# Shaping an antibody against a phage connector protein

The target is the phage gp6-like head-tail connector protein.

Target sequence: MAEPNMKNEYSERFDQLRKNRVEMSFHKYGPAKTNFKDKLVDALKTHDLCIEKYKETKNTEYLVDAANYLMFEFMYPQLDGAYFKATDSDESAGTVGEAIGEWGL

Starting Fv, with heavy (HC) and light (LC) chains each numbered sequentially: VH: QVQLQESGAGLVKPSETLSLTCGVAGGSNVAYLWSWIRQPPGKGLEWIGEIDQGGYANYNPSLKSRVTISVDTSKSQFSLKLSSVTAADTAVYYCARGYLFLSRTDYFQYWGQGTLVTVSS VL: DIQMTQSPSILSASVGDRVTITCRASQSISHYLAWYQQKPGKAPTLVIYDATLLQSGVPSRFSGTESGTEFTLTISSLQPDDFATYYCQQYYDLPLTFGQGTKLEIK

Predicted complex (target, then binder):
Amino acid sequence: MAEPNMKNEYSERFDQLRKNRVEMSFHKYGPAKTNFKDKLVDALKTHDLCIEKYKETKNTEYLVDAANYLMFEFMYPQLDGAYFKATDSDESAGTVGEAIGEWGL
Amino acid sequence: QVQLQESGAGLVKPSETLSLTCGVAGGSNVAYLWSWIRQPPGKGLEWIGEIDQGGYANYNPSLKSRVTISVDTSKSQFSLKLSSVTAADTAVYYCARGYLFLSRTDYFQYWGQGTLVTVSS
Amino acid sequence: DIQMTQSPSILSASVGDRVTITCRASQSISHYLAWYQQKPGKAPTLVIYDATLLQSGVPSRFSGTESGTEFTLTISSLQPDDFATYYCQQYYDLPLTFGQGTKLEIK
Repeated sequence: MAEPNMKNEYSERFDQLRKNRVEMSFHKYGPAKTNFKDKLVDALKTHDLCIEKYKETKNTEYLVDAANYLMFEFMYPQLDGAYFKATDSDESAGTVGEAIGEWGL
Repeated sequence: QVQLQESGAGLVKPSETLSLTCGVAGGSNVAYLWSWIRQPPGKGLEWIGEIDQGGYANYNPSLKSRVTISVDTSKSQFSLKLSSVTAADTAVYYCARGYLFLSRTDYFQYWGQGTLVTVSS
Repeated sequence: DIQMTQSPSILSASVGDRVTITCRASQSISHYLAWYQQKPGKAPTLVIYDATLLQSGVPSRFSGTESGTEFTLTISSLQPDDFATYYCQQYYDLPLTFGQGTKLEIK
């Protein structure tokens, strides 16, 4: 079975830009944790503003910023009742079991 | 719509502390960066410093030893204190706000009207 | 500190002229440059952000360009309302710095 060609389906450049932006923000403004954990900054609303700026400017740098605000909401959810559960929670039948063999028994 | 308004004493004696407050109306808790900027009469603009919602401040190195910026989120206010003032500190003082998009958004969409502070004996 | 050098300091022009104000950065600042207009007794107002992008509500006769470390503000057909002082500002790194200003005098 062929592996996906991740060169066409994934951008390392996007990830590196995203990490660089977080690192620069840390150096200029300090740690971000308190802003999101203590609800000082609304991550989803700020994400939406980034999308608006992208639409106005066509500058994809705003997409990098938007992605980081989604990451902060994931790390420090502000929405009441937020949780993580795989959207397809059915086990993939048997394929994983075959791969790990008996030591996973 | 966001509105910014500077307040404080318009006359300060040399060697004393200049103290100003910026009131913020119509704001939201989106990532914002609040700055103080000054302009001596007939001269250009000088960035004094900035503060974010979490209270993290950065200052112009030329003023860092004399300046403190603070935020009071319960009053929707941020403040400037500049100690040991001289006549060279006479200027119009503006508060201003930009969006904080993680590191590169320090242009100012919203400005207060400005307040003149005169340092005189 | 990143130095922003504006030229000219004073620009005299007639209504209808095409005028260009230049700002040069002492190092690369990418697109992180803004232009402000300031009228006497008033606070500055944003004209251009991200070097080339027009702020909402600003007339389309204003435009910005970027080439290396040189940035321009151009007014394609000068109007009487454009009499003001113009400042560039970099926001690539701290401390934030402004150009010294260009006073645009209309005939």

All structures and outcomes here are computed predictions, untested by experiment.

## 1. LC L53I

Problem: What does LC L53I do in CDR-L2?

Solution: It is predicted to be helpful, and this mutant becomes the reference, the best design so far. Leucine and isoleucine both rest against target T57, so the local contacts do not explain the gain.

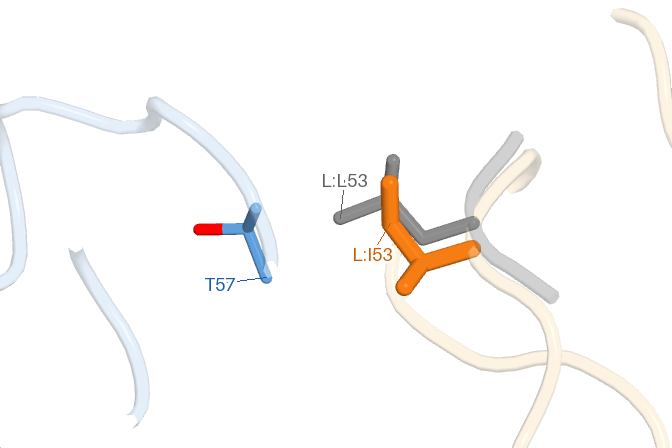
LC L53I beside target T57, with the old side chain gray, the new one orange and the target blue. Dashes in these pictures mark polar contacts in a single prediction; the text follows the consensus of the predictions, so the two can differ.

## 2. HC W34L + T105R

Problem: How does the reference respond to HC W34L + T105R, in CDR-H1 and CDR-H3?

Solution: The pair is predicted to improve binding greatly and is carried forward. HC T105 only grazes target R21, whereas the longer arginine hydrogen-bonds to target Y29, which loses its bond to HC D106. HC position 34 has no steady target contact either way, but could influence loop shape, so neither replacement earns sole credit.

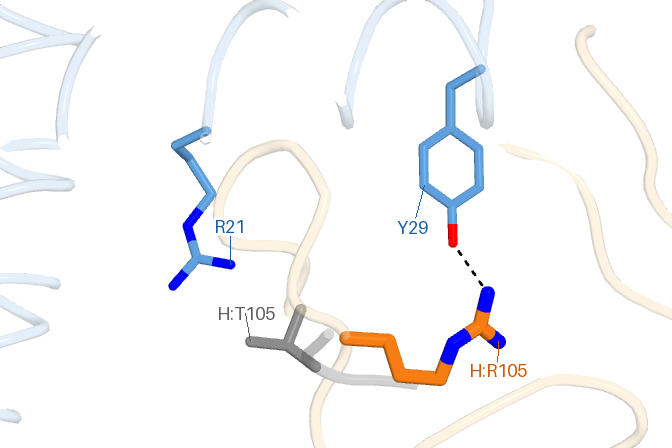
HC T105R with target R21 and Y29.

## 3. HC E50T + G54I

Problem: What happens with HC E50T + G54I in CDR-H2?

Solution: This mutant is predicted to be very harmful and is dropped. In the reference, HC E50 hydrogen-bonds to target Y29, and HC G54 lies near target N35 and L40. Threonine may be too short or isoleucine too bulky, but the mutant has no reliable pose to confirm either.

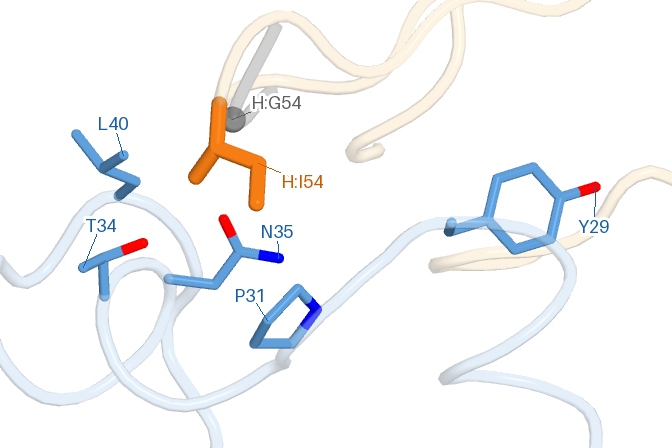
HC G54I laid onto the reference pose, near target N35 and L40.

## 4. HC N58R + F101G

Problem: What about HC N58R + F101G, in CDR-H2 and CDR-H3?

Solution: Together they are predicted to impair binding severely, and the reference stands. HC F101 nestles against target L49, C50, K53, Y62 and D65, while HC N58 merely brushes target K28 and Y29. Losing the aromatic ring is a plausible cause, though the replacements are not separated and the new pose is uncertain.

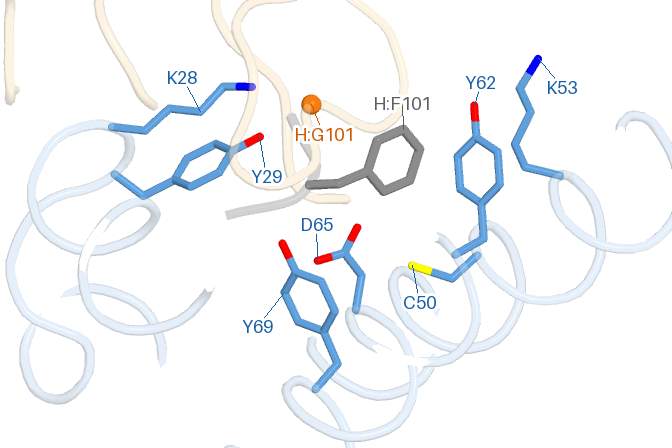
HC F101G with target C50, K53, Y62 and D65.

## 5. HC R104S

Problem: How does HC R104S, in CDR-H3, fare alone?

Solution: It is predicted to be very harmful and is not kept. The arginine forms salt bridges with target E61 and D65 and a hydrogen bond with target Y62. Serine only skims target R21, K28 and Y29. Pairing with the two acids apparently outweighs the cost of a positive charge near target R21.

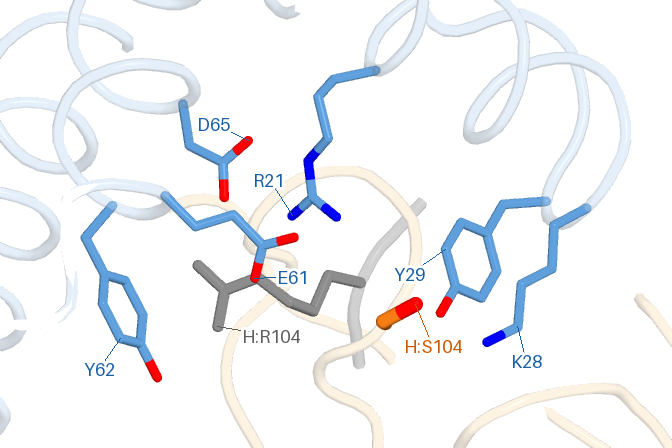
HC R104S with target R21, E61, Y62 and D65.

## 6. HC L102I

Problem: What is the effect of HC L102I in CDR-H3?

Solution: The replacement is predicted to impair binding, so leucine stays. Isoleucine still touches target R21, N68 and Y69 and adds D65, but loses the packing against S25 and the backbone hydrogen bond to Y69. The salt bridge from HC R104 to target E61 also goes. Branching closer to the backbone may unsettle the loop.

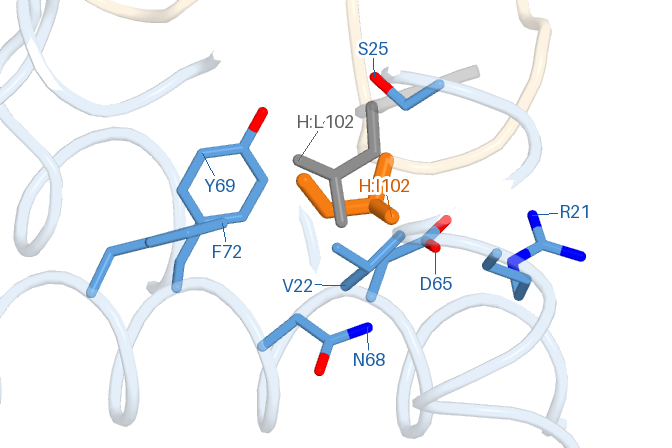
HC L102I among target S25, D65, N68 and Y69.

## 7. HC Y56F + R104S

Problem: What does HC Y56F + R104S do across CDR-H2 and CDR-H3?

Solution: This pair is predicted to be harmful and is set aside. Phenylalanine preserves the ring's contacts with target Y29 and G30, while serine again gives up target E61 and D65. HC R105 now pairs with target E61, which may cushion the loss.

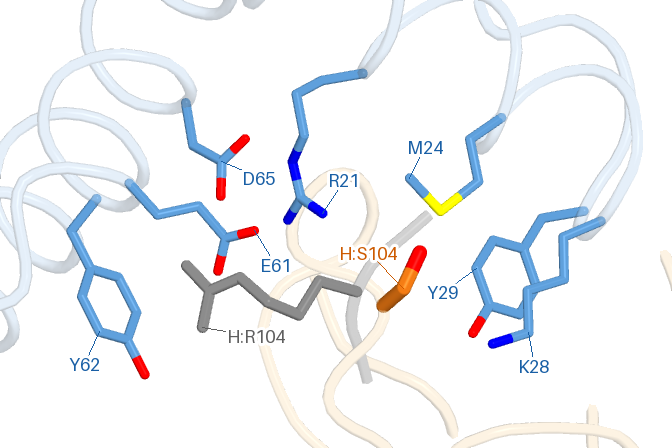
HC R104S with target M24, K28, E61 and D65.

## 8. HC N29I + R104S

Problem: How does HC N29I + R104S, in CDR-H1 and CDR-H3, compare with the reference?

Solution: It is predicted to impair binding greatly and is discarded. HC N29 hydrogen-bonds to the target backbone at L40 and D42, whereas isoleucine, with no polar side-chain group, makes no lasting contact. The HC R104 salt bridges vanish and the pose shifts. HC R105 again reaches target E61, evidently not enough to compensate.

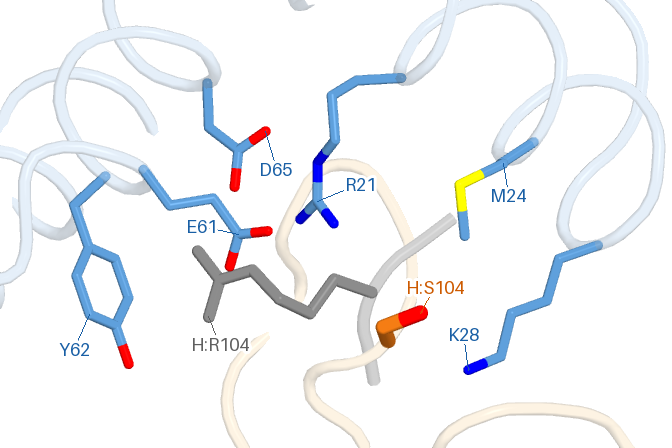
HC R104S with target R21, M24, E61 and D65.

## 9. HC N29V + D106W

Problem: What follows from HC N29V + D106W in the same two loops?

Solution: The mutant is predicted to be very harmful, leaving the reference in place. Valine cannot reproduce asparagine's side-chain hydrogen bond to target L40, and tryptophan cannot replace aspartate's salt bridge with target K53. Either loss could matter, but no dependable pose emerges.

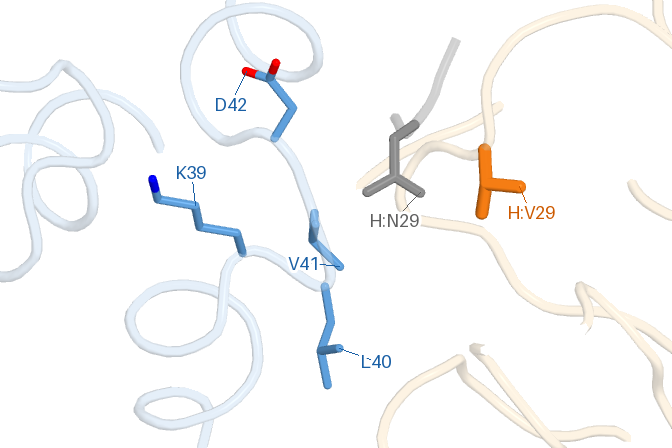
HC N29V overlaid on the reference pose, beside target L40 and D42.

## 10. HC E50L + L102N

Problem: Where does HC E50L + L102N, in CDR-H2 and CDR-H3, lead?

Solution: It is predicted to impair binding severely and is dropped. Leucine cannot make the hydrogen bond from HC E50 to target Y29, and polar asparagine probably fits poorly where HC L102 lies against target S25, N68 and Y69. With the pose unresolved, these remain inferences.

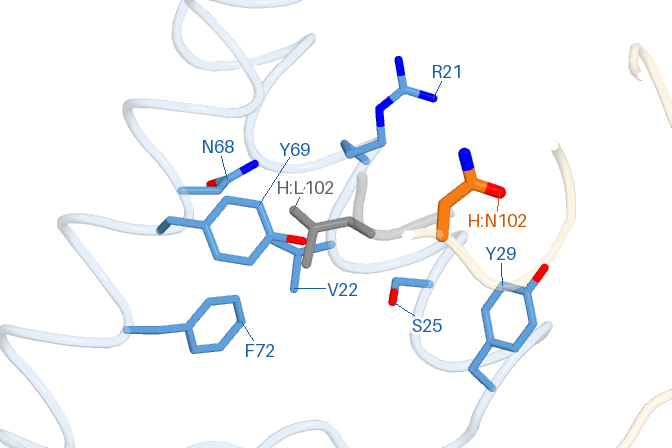
HC L102N overlaid on the reference pose, with target S25, N68 and Y69.

## 11. HC V30H + LC Y49T

Problem: What does HC V30H + LC Y49T do, in CDR-H1 and the light framework?

Solution: The combination is predicted to be very harmful and is not retained. Histidine keeps valine's neighbours, target K45, T46 and L49, but the short threonine loses tyrosine's hydrogen bond to target E56. The pose moves, and HC L100 lets go of target Y29 and Y69. Either the added bulk or the lost bond could drive that shift.

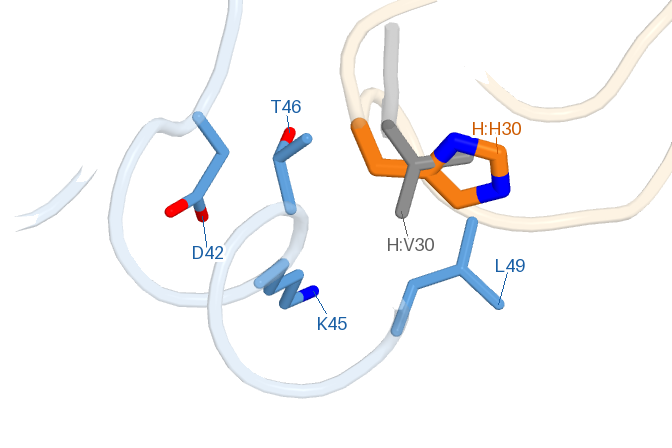
HC V30H against target K45, T46 and L49.

## 12. HC D52N + LC Y32K

Problem: How does HC D52N + LC Y32K fare, in CDR-H2 and CDR-L1?

Solution: This mutant is predicted to improve binding and becomes the reference. HC D52 hardly engages target Y29 and N35, but asparagine, whose amide can donate a hydrogen bond, bonds to the Y29 backbone. HC L102 also gains a backbone bond to target S25. LC position 32 stays at the fringe of target E61, where lysine's charge may help, so the credit cannot be divided.

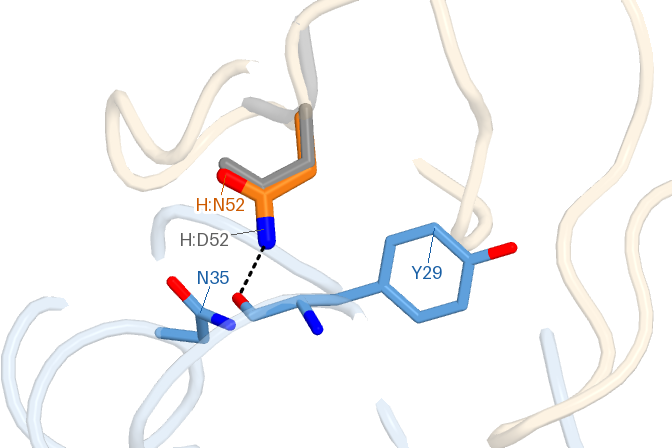
HC D52N with target Y29 and N35.

## 13. HC N29S + R104S

Problem: What does HC N29S + R104S do to the new reference?

Solution: It is predicted to be very harmful and is rejected. HC S29 keeps the backbone bond to target D42 but loses the one to L40. HC S104 gains a backbone bond to target K28 yet forfeits both salt bridges, echoing the loss seen with R104S alone.

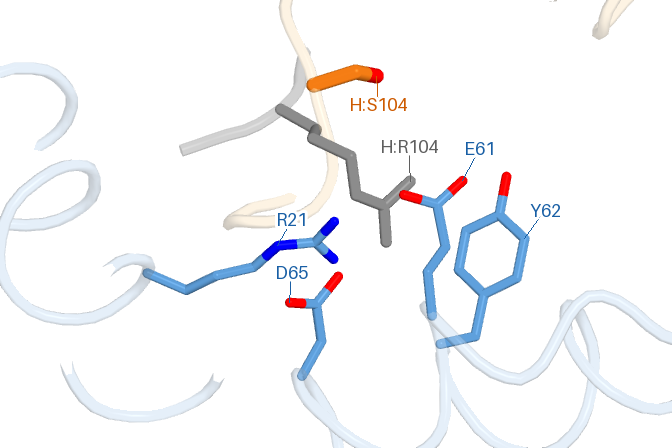
HC R104S beside target R21, E61, Y62 and D65.

## 14. HC R104K + R105I

Problem: What is the effect of HC R104K + R105I in CDR-H3?

Solution: The pair is predicted to be harmless but no better, so the reference stays. Lysine keeps both salt bridges to target E61 and D65, suggesting that charge and reach are what count. Isoleucine loses the hydrogen bond to target Y29, while HC E50 gains one, perhaps in compensation.

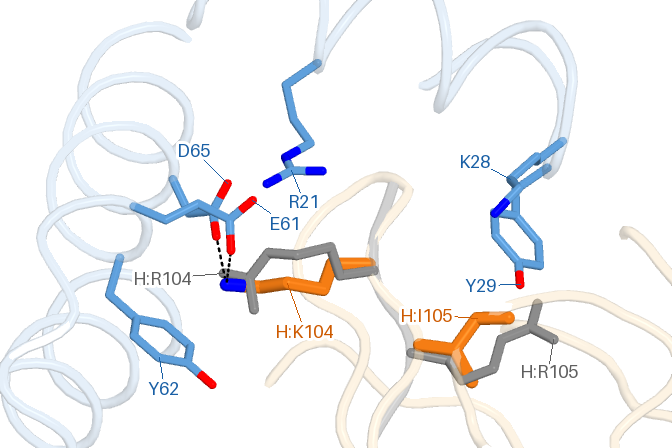
HC R104K + R105I with target Y29, E61 and D65.

## 15. HC N29S + L100M

Problem: What happens with HC N29S + L100M, in CDR-H1 and CDR-H3?

Solution: The mutant is predicted to impair binding greatly and is dropped. Serine again loses target L40, while methionine retains leucine's contacts with target Y29 and Y69. Nearby, HC L102 and S103 lose backbone bonds to target S25 and K28, respectively. The damage could come from either loop.

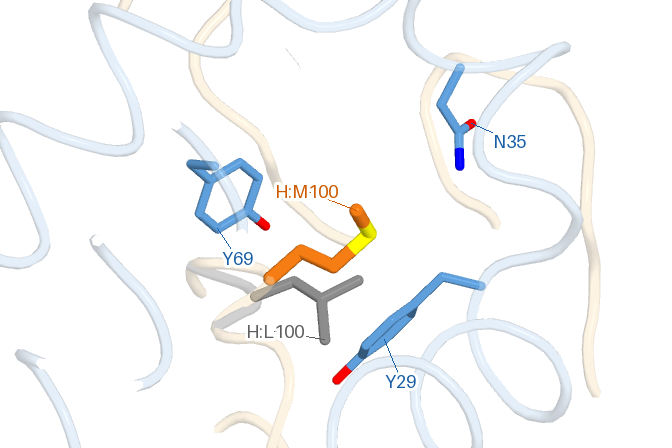
HC L100M with target Y29, N35 and Y69.

## 16. HC V30W + Y56W

Problem: How does HC V30W + Y56W fare, in CDR-H1 and CDR-H2?

Solution: It is predicted to be very harmful and is not kept. Both tryptophans retain the old contacts, and HC W56 adds target P31 and a bond to the target K28 backbone. However, HC L100 trades target Y29 and Y69 for C50 and Y62, and HC F101 loses target L49. Bulk at the edges may displace the central loop.

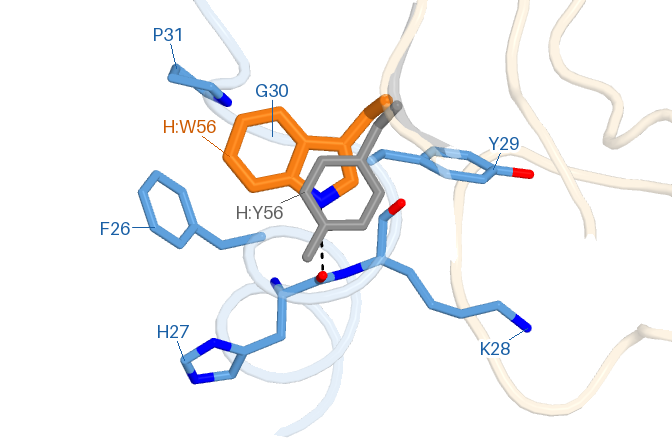
HC Y56W with target K28, Y29, G30 and P31.

## The final design

The best overall is mutant 12, carrying HC W34L + D52N + T105R and LC Y32K + L53I. Together these are predicted to improve binding greatly over the start, with a confidently modelled interface.

Final sequence: VH: QVQLQESGAGLVKPSETLSLTCGVAGGSNVAYLLSWIRQPPGKGLEWIGEINQGGYANYNPSLKSRVTISVDTSKSQFSLKLSSVTAADTAVYYCARGYLFLSRRDYFQYWGQGTLVTVSS VL: DIQMTQSPSILSASVGDRVTITCRASQSISHKLAWYQQKPGKAPTLVIYDATILQSGVPSRFSGTESGTEFTLTISSLQPDDFATYYCQQYYDLPLTFGQGTKLEIK

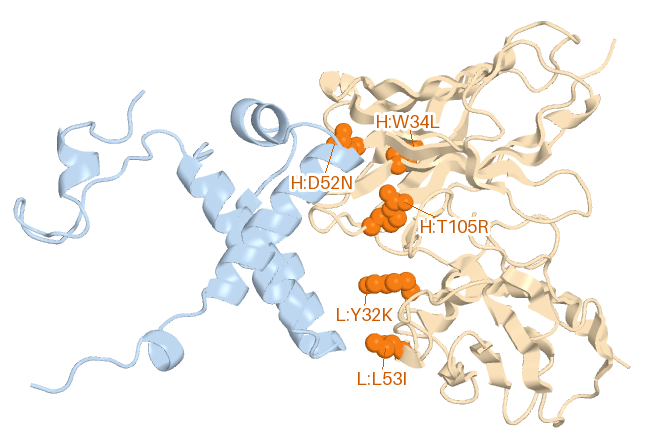
The final complex, with the target pale blue, the binder pale orange and the replaced side chains as orange spheres.

## What this target wants

The predictions favor a CDR-H3 that combines hydrophobic packing with matched charges. HC L100 and L102 meet target Y69, and the HC F101 ring covers target L49, C50, K53 and Y62. HC position 104 needs a long, positive side chain for target E61 and D65, while HC D106 pairs with target K53.

Around that core, the favored design uses asparagines at HC 29 and 52 to bond to the target backbone, a compact valine at HC 30, an aromatic ring at HC 56, and LC Y49 to reach target E56. These preferences rest on paired replacements and are less certain.

The predictions argue most directly against serine at HC 104 and isoleucine at HC 102. They also caution against removing the HC F101 ring, replacing HC N29 or enlarging HC V30.